# Designing an antibody Fv against a Lutibacter HIRAN domain

This site on a HIRAN domain-containing protein from Lutibacter poses a mixed chemical problem: arginines and glutamates lie among nonpolar and aromatic side chains, with much of the surface in loops. A binder must accommodate both kinds of charge while fitting the residues between them.

Target: MSGRIKFEDRVFYISVRGIRFENSDGSSRTEYLLKLKPNDKLELVKEPDNIFDKHAVKIVYEKNLQIGYVPKELSSIISEYLESGLRYEIKHLNISRAEIGYRLSCEFNLKFSKEI

Starting design: VH: DVQLQESGPSLVKPSQTLSLTCSVTGDSITSRSWSWIRKFPGNRLEYMGYVSKDGSTYYNPSLKSRISITRDTSKNQYYLDLNSVTTEDTATYYCANGGLDYWGQGTLVTVSA VL: DIVLTQSPATLSVTPGNSVSLSCRASQSVDLFLHWYQQKSHESPRLLIKYASESESGIPSRFRGRGRGTRFRLSINSVETEDFGMYFCQQSYDPHLTFGGGTKLEIK

This is the structural model for those sequences.
């Protein structure tokens, strides 16, 4: 962060990554995603000890049920926003099963603002 | 609510092109991807390919030089063309959506001299 | 190609008994494994998607489980209308493949 840059209200469009991988406890991210409902609350949790991305941000529900990661190309800026003092909301949660091959995707809007 | 119906010849001679039509009702042809599947004597199912919402196609590599899947949005139909058939192409042919949860009733095509 | 191997090829059962059908994938397909029933002179019918999720209208006696390379379809208390062919199908790869099928027949 250069020169104490102000963080403005901002919306990120998130496509959840890593859905096909298992969590470290052996649990299935795919299985958790299949159970997720539109009104379930998602949380962002930093993973600073991630050896592949020091800015990695996990996406979880029910405190610790990980469904994936914020995209790597956004992890640095979102990690900074998480430390900015701004609040965030997750809106327009969309879990879709792509018709071709029964693929799963999860997308949402991540909105940071001073007051929610 | 989506219904699919195959139509076309039941008998095709070797070396000719097998051409089938799938008529779709209950949904627009442009709202989904559409597949062709065939079942050989002996109950073996083979995925042949699809046409996607944007018109792009995927073909089973074993068929790629012989197969064409096209659609006509004005008629709400999509088509299978399989070139240079042999008796080994004798099968029941099914149309289905890309997710394979809606199937036509199937049509038996016999390839015989 | 991802090869799906179903066993047994034929399973004879007295109605009222329970059975379990096996599908083994040549590589992991995670949860992207689906089950179909096909009776004589009918089109395939989707029973189970994503290894364990029942399709709407499917009797609860049909249950699927598995992940990765090993999957099972259980039918508790087989009924006479359940006889026919059962296929597994993977959607992990866009080149969709089917298992060779298990014929469920009356003992």
């Amino acid at each position: 962060m250069s020169g104490r840059i102000k963080f403005e209200d901002r919306v990120f469009y998130i496509s959840v990554r890593g859905i096909r991988f298992e969590n470290s406890d052996g649990s299935s991210r795919t299985e958790y995603l299949l159970k997720l409902k539109p009104n379930d609350k998602l949380e962002l949790v930093k993973e600073p000890d991630n050896i592949f991305d020091k800015h990695a941000v996990k996406i979880v529900y029910e405190k610790n049920l990980q469904i994936g990661y914020v995209p790597k190309e956004l992890s640095s800026i979102i990690s900074e926003y998480l430390e900015s003092g701004l609040r965030y909301e997750i809106k327009h949660l969309n879990i879709s099963r792509a018709e071709i091959g029964y693929r799963l995707s999860c997308e949402f809007n991540l909105k940071f603002s001073k007051e929610i | 609510d989506v219904q699919l119906q195959e139509s076309g010849p039941s008998l095709v001679k070797p070396s000719q092109t097998l051409s089938l039509t799938c008529s779709v009702t209950g949904d627009s042809i442009t709202s989904r991807s559409w597949s062709w599947i065939r079942k050989f004597p002996g109950n073996r199912l083979e995925y042949m390919g699809y046409v996607s919402k944007d018109g792009s196609t995927y073909y089973n590599p074993s068929l790629k030089s012989r197969i064409s899947i096209t659609r006509d949005t004005s008629k709400n139909q999509y088509y299978l063309d399989l070139n240079s058939v042999t008796t080994e192409d004798t099968a029941t042919y099914y149309c289905a959506n890309g997710g394979l949860d809606y199937w036509g009733q199937g049509t038996l095509v016999t390839v015989s001299a | 190609d991802i090869v799906l191997t179903q066993s047994p090829a034929t399973l004879s059962v007295t109605p009222g008994n329970s059975v379990s059908l096996s599908c083994r994938a040549s590589q992991s397909v995670d949860l992207f494994l689906h089950w179909y029933q096909q009776k004589s002179h009918e089109s395939p019918r989707l029973l189970i998607k994503y290894a364990s999720e029942s399709e709407s209208g499917i009797p609860s006696r049909f249950r699927g489980r598995g992940r990765g390379t090993r999957f099972r379809l259980s039918i508790n208390s087989v009924e006479t209308e359940d006889f026919g062919m059962y296929f597994c199908q993977q959607s992990y790869d866009p080149h969709l493949t089917f298992g060779g099928g298990t014929k469920l027949e009356i003992k």

Binder residues are marked VH or VL, and numbering is sequential along each chain. All structures and binding outcomes here are computed, with no measurements behind them.

## 1. VL F32Q

Is VL F32Q expected to be affinity-enhancing or affinity-reducing?

Prediction: Neither, so phenylalanine stays. Both side chains at this CDR-L1 position only graze target R20, Y102 and R103, suggesting that the ring contributes little at this stage.

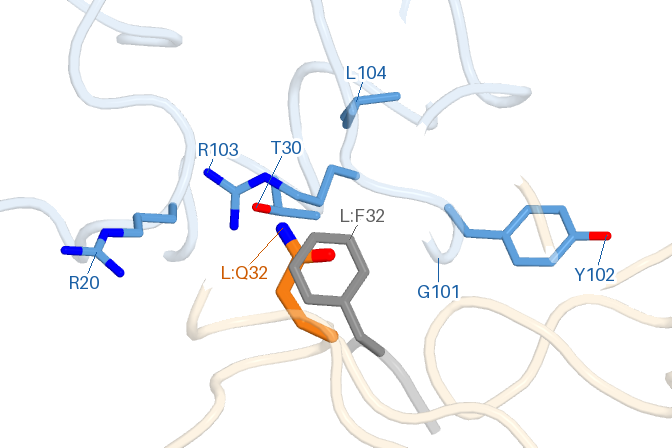
VL F32Q near target R20, Y102 and R103, with the old side chain gray, the new one orange and target residues blue. Only one of the repeated predictions is pictured each time, with dashes for its possible hydrogen bonds; the text follows the consensus of the predictions, so the two can differ.

## 2. VH R32H

True or false: VH R32H strengthens predicted binding.

Prediction: False; binding gets weaker. The CDR-H1 arginine rests against target E99 and forms a salt bridge with it. Mostly neutral histidine probably forfeits that attraction, though the variant cannot be placed reliably.

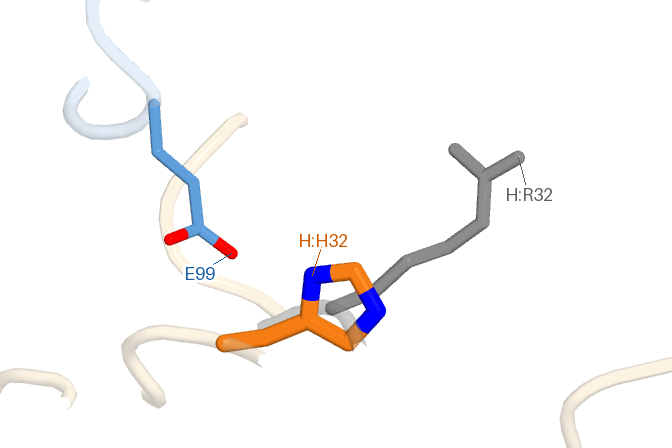
VH R32H beside target E99.

## 3. VH G99R

Is the Fv predicted to bind better with VH G99R?

Prediction: Yes, better, and this becomes the best design so far. Glycine in CDR-H3 offers only backbone hydrogen bonds, to target E99 and Y102. Arginine keeps the first, packs against both residues and hydrogen-bonds to the backbone of target R97. The added packing plausibly helps.

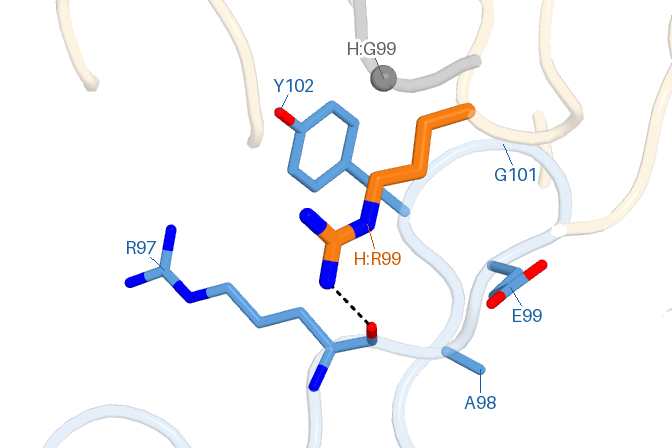
VH G99R with target R97, E99 and Y102.

## 4. VL L96W

True or false: VL L96W would boost predicted affinity.

Prediction: True, affinity goes up, and the change is kept. Leucine in CDR-L3 scarcely reaches target I100 and G101, whereas tryptophan lies against both. Its broad ring probably fills spare space beside this loop.

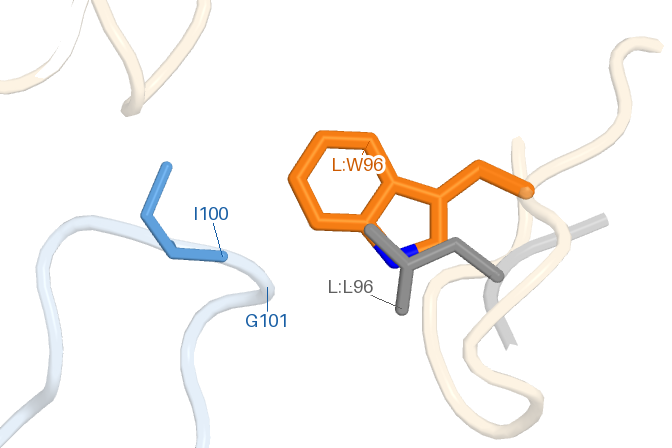
VL L96W beside target I100 and G101.

## 5. VL H95N

Is VL H95N expected to enhance or reduce affinity?

Prediction: Neither, so histidine stays. This CDR-L3 position makes no lasting target contact with either side chain, which fits the level outcome.

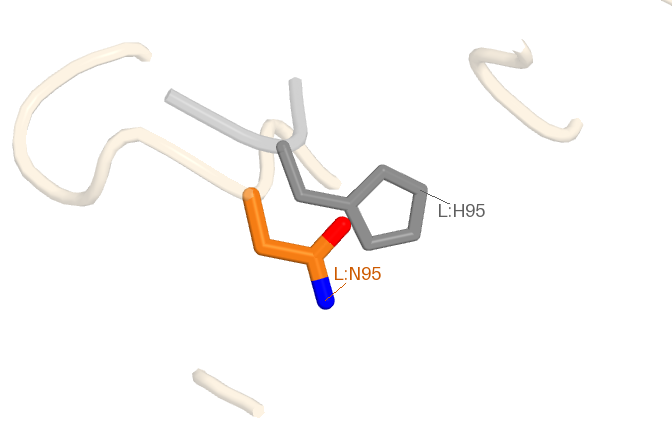
VL H95N, with no target residue near enough to draw.

## 6. VH G98N

True or false: VH G98N strengthens modelled binding.

Prediction: False; binding gets far weaker. This CDR-H3 glycine hydrogen-bonds through its backbone to target E99. The variant yields no dependable structure, but a side chain may crowd the loop or disfavor a backbone shape that glycine allows.

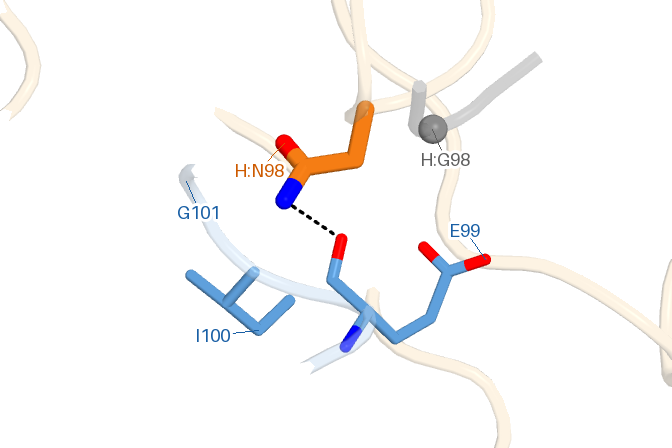
VH G98N near target E99, I100 and G101.

## 7. VL Y50L

Is the Fv expected to bind better with VL Y50L?

Prediction: Yes, better, and leucine is carried forward. The CDR-L2 tyrosine contacts target L34, R97, Y102 and L104 and hydrogen-bonds to the target Y102 backbone. Leucine retains only the packing on target Y102, so its own contacts do not explain the gain. Adjustments elsewhere may contribute, including a new salt bridge from VL R67 to target E31.

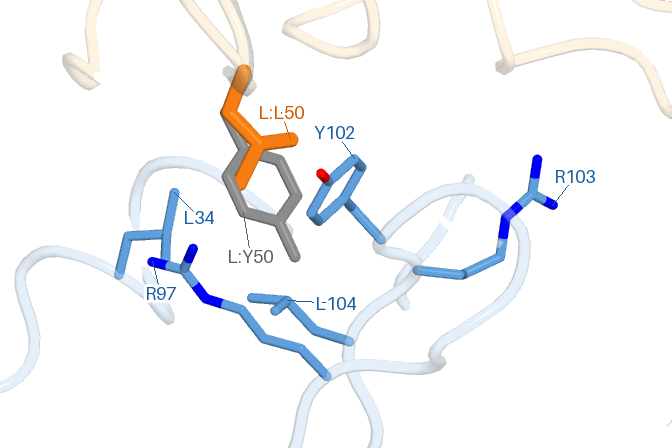
VL Y50L among target L34, R97, Y102 and L104.

## 8. VL L50R

True or false: VL L50R would raise computed affinity.

Prediction: False; affinity goes down, so leucine stays. Arginine keeps the packing on target Y102 and adds a hydrogen bond to its backbone, but brings positive charge near target R97. VH R99 also loses its bond to target R97. Repulsion and that loss probably outweigh the new bond.

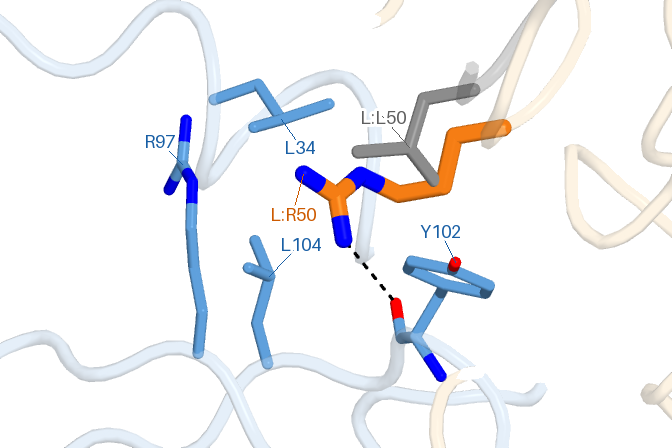
VL L50R near target R97 and Y102.

## 9. VH R99L

Is VH R99L expected to be affinity-enhancing or affinity-reducing?

Prediction: Neither, and arginine remains. Leucine gives up the hydrogen bond to target R97 but still packs against target E99 and Y102, bonding to both through its backbone. Positive charge appears dispensable here.

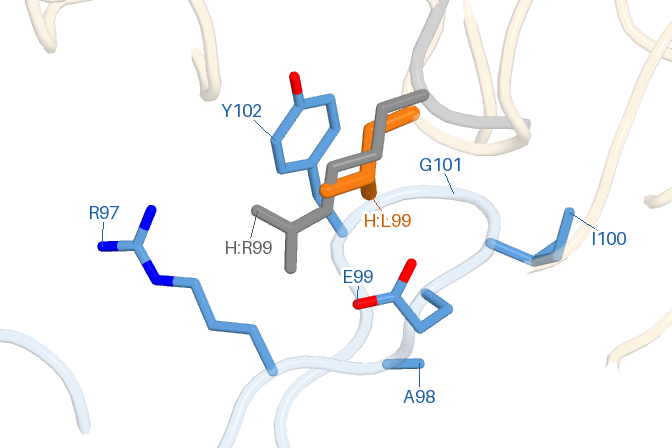
VH R99L with target R97, E99, I100 and Y102.

## 10. VL E53M

True or false: VL E53M strengthens predicted binding.

Prediction: False; binding weakens. The CDR-L2 glutamate forms a salt bridge with target R97, while methionine merely brushes target L34 and R97. Losing the charge pair probably explains the drop, especially as VH R99 now has its own positive charge near target R97.

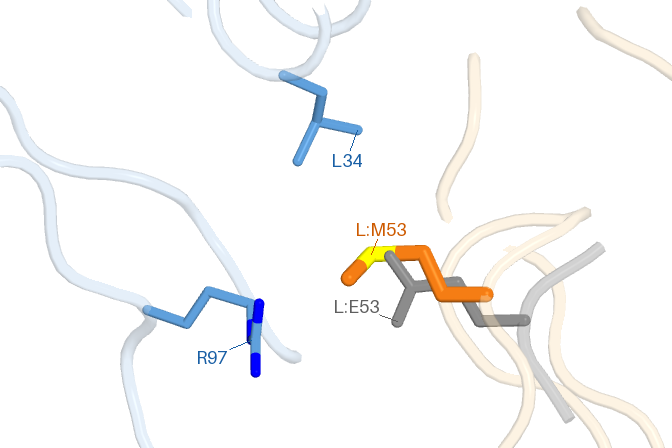
VL E53M beside target L34 and R97.

## 11. VL L31R

Is the Fv predicted to bind better with VL L31R?

Prediction: No, far worse. Arginine at this CDR-L1 position keeps leucine's packing on target T30 and E31, reaches target L34 and forms a salt bridge with target E31. However, VL R67 loses its bonds to target E31 and G26, and VH R99 its bond to target R97. Competition between the VL arginines may disturb the surrounding network.

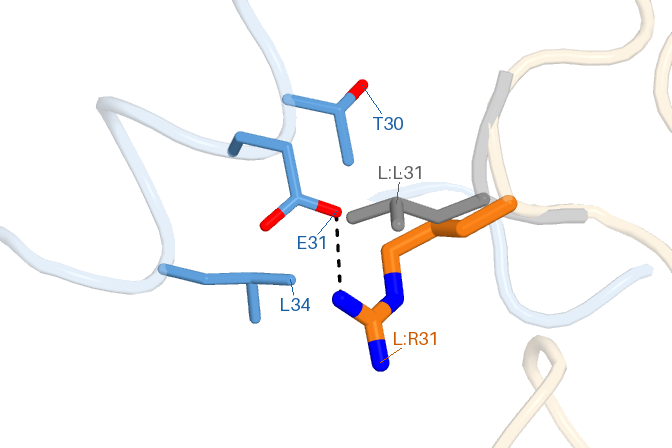
VL L31R with target T30, E31 and L34.

## 12. VL D30S

True or false: VL D30S would boost modelled affinity.

Prediction: False; affinity falls. The CDR-L1 aspartate hydrogen-bonds to target S28, despite lying near the like charge of target E22. Serine bonds to the target R20 backbone instead, and VL R67 stops packing against target S28. Those lost contacts may matter more than the relieved repulsion.

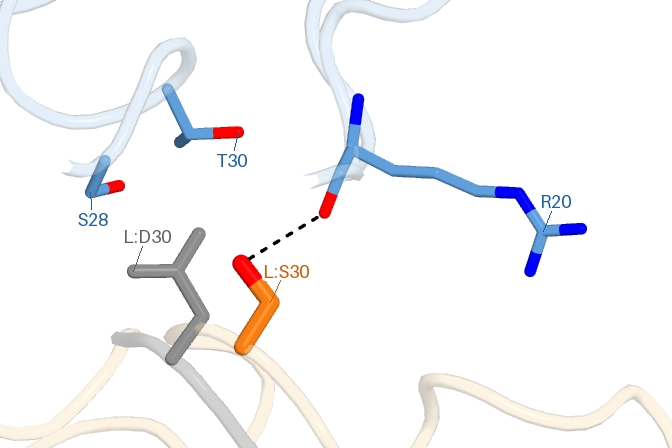
VL D30S near target R20, S28 and T30.

## 13. VH G98F

Is VH G98F expected to enhance or reduce affinity?

Prediction: It is expected to reduce it greatly. Glycine now only skims target E99 and I100, and the variant's placement is uncertain. With both asparagine and phenylalanine faring badly, this CDR-H3 position likely needs glycine's small size or backbone freedom.

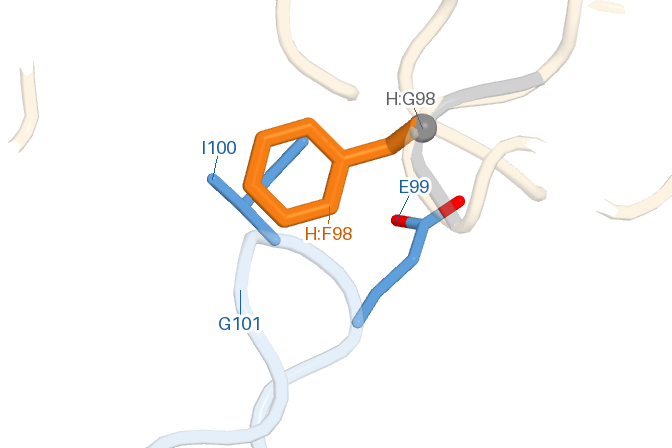
VH G98F laid onto the earlier design's pose, near target E99, I100 and G101.

## 14. VL S28D

True or false: VL S28D strengthens computed binding.

Prediction: False; binding gets weaker. The CDR-L1 serine hydrogen-bonds to target E22. Aspartate replaces that bond with two neighboring negative charges, a likely source of the penalty.

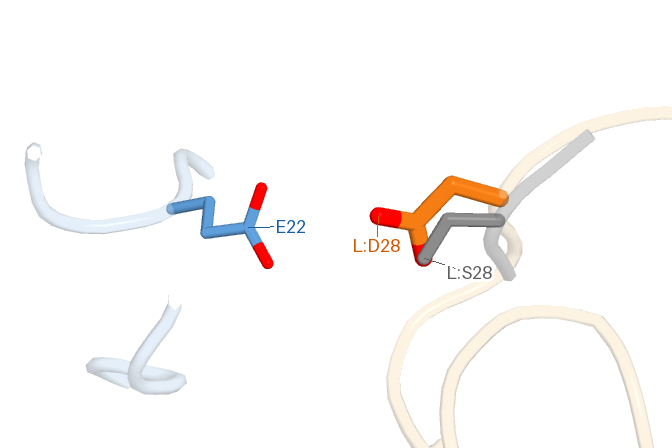
VL S28D beside target E22.

## 15. VH R99F

Is the Fv expected to bind better with VH R99F?

Prediction: No, about the same, so arginine stays. Phenylalanine lacks the bond to target R97 but lies against target A98, E99 and Y102. Arginine, leucine and phenylalanine all pack against target E99 and Y102, which may be their shared advantage over glycine.

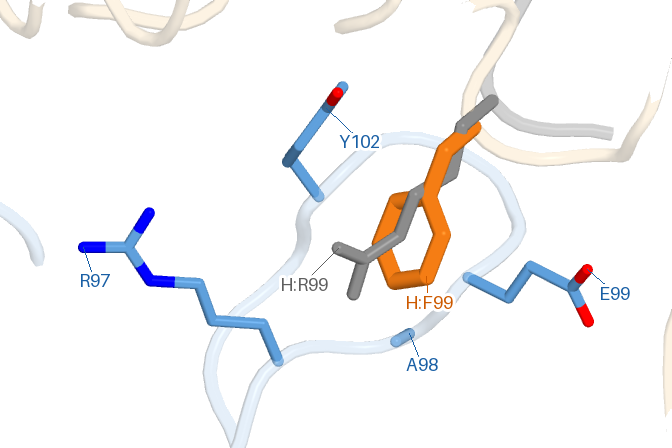
VH R99F with target A98, E99 and Y102.

## 16. VL Y92N

True or false: VL Y92N would raise predicted affinity.

Prediction: False; affinity stays level, and tyrosine remains. Both residues hydrogen-bond to target R103 through the CDR-L3 backbone. Asparagine adds a side-chain bond to it without evident benefit.

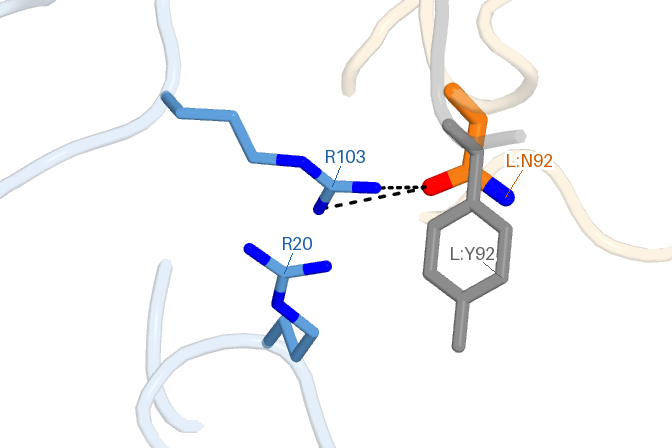
VL Y92N near target R20 and R103.

## The final design

The overall best carries VH G99R, VL L96W and VL Y50L. Its predicted binding is far better than that of the starting design, and its interface is modelled with moderate confidence.

Final design: VH: DVQLQESGPSLVKPSQTLSLTCSVTGDSITSRSWSWIRKFPGNRLEYMGYVSKDGSTYYNPSLKSRISITRDTSKNQYYLDLNSVTTEDTATYYCANGRLDYWGQGTLVTVSA VL: DIVLTQSPATLSVTPGNSVSLSCRASQSVDLFLHWYQQKSHESPRLLIKLASESESGIPSRFRGRGRGTRFRLSINSVETEDFGMYFCQQSYDPHWTFGGGTKLEIK

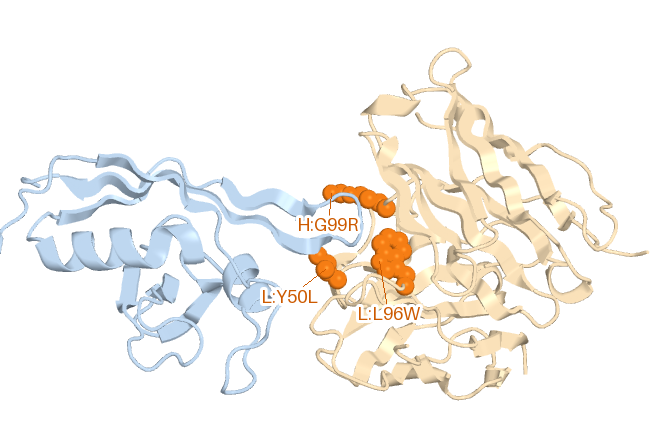
The whole final complex, with the target pale blue, the binder pale orange and the side chains changed from the start as orange spheres.

## What this target wants

The predictions favor close packing around the target stretch from E99 to Y102. That means tryptophan at VL 96 against target I100 and G101, leucine at VL 50 against target Y102, and a substantial side chain at VH 99, whether charged, aliphatic or aromatic. VH S33, VH Y50 and VL S91 also contact this stretch, though no variant tests them.

Around that core, they favor matched polar partners: VL E53 for target R97, VL S28 for target E22, and VL D30 for target S28. Leucine at VL 31 covers target T30 and E31, while the untested framework residue VL R67 pairs with target E22 and E31.

They argue against replacing glycine at VH 98, putting histidine at VH 32, or adding like charge beside target R97 or E22. Even a complementary charge, as with arginine at VL 31, is best avoided where it appears to displace existing bonds.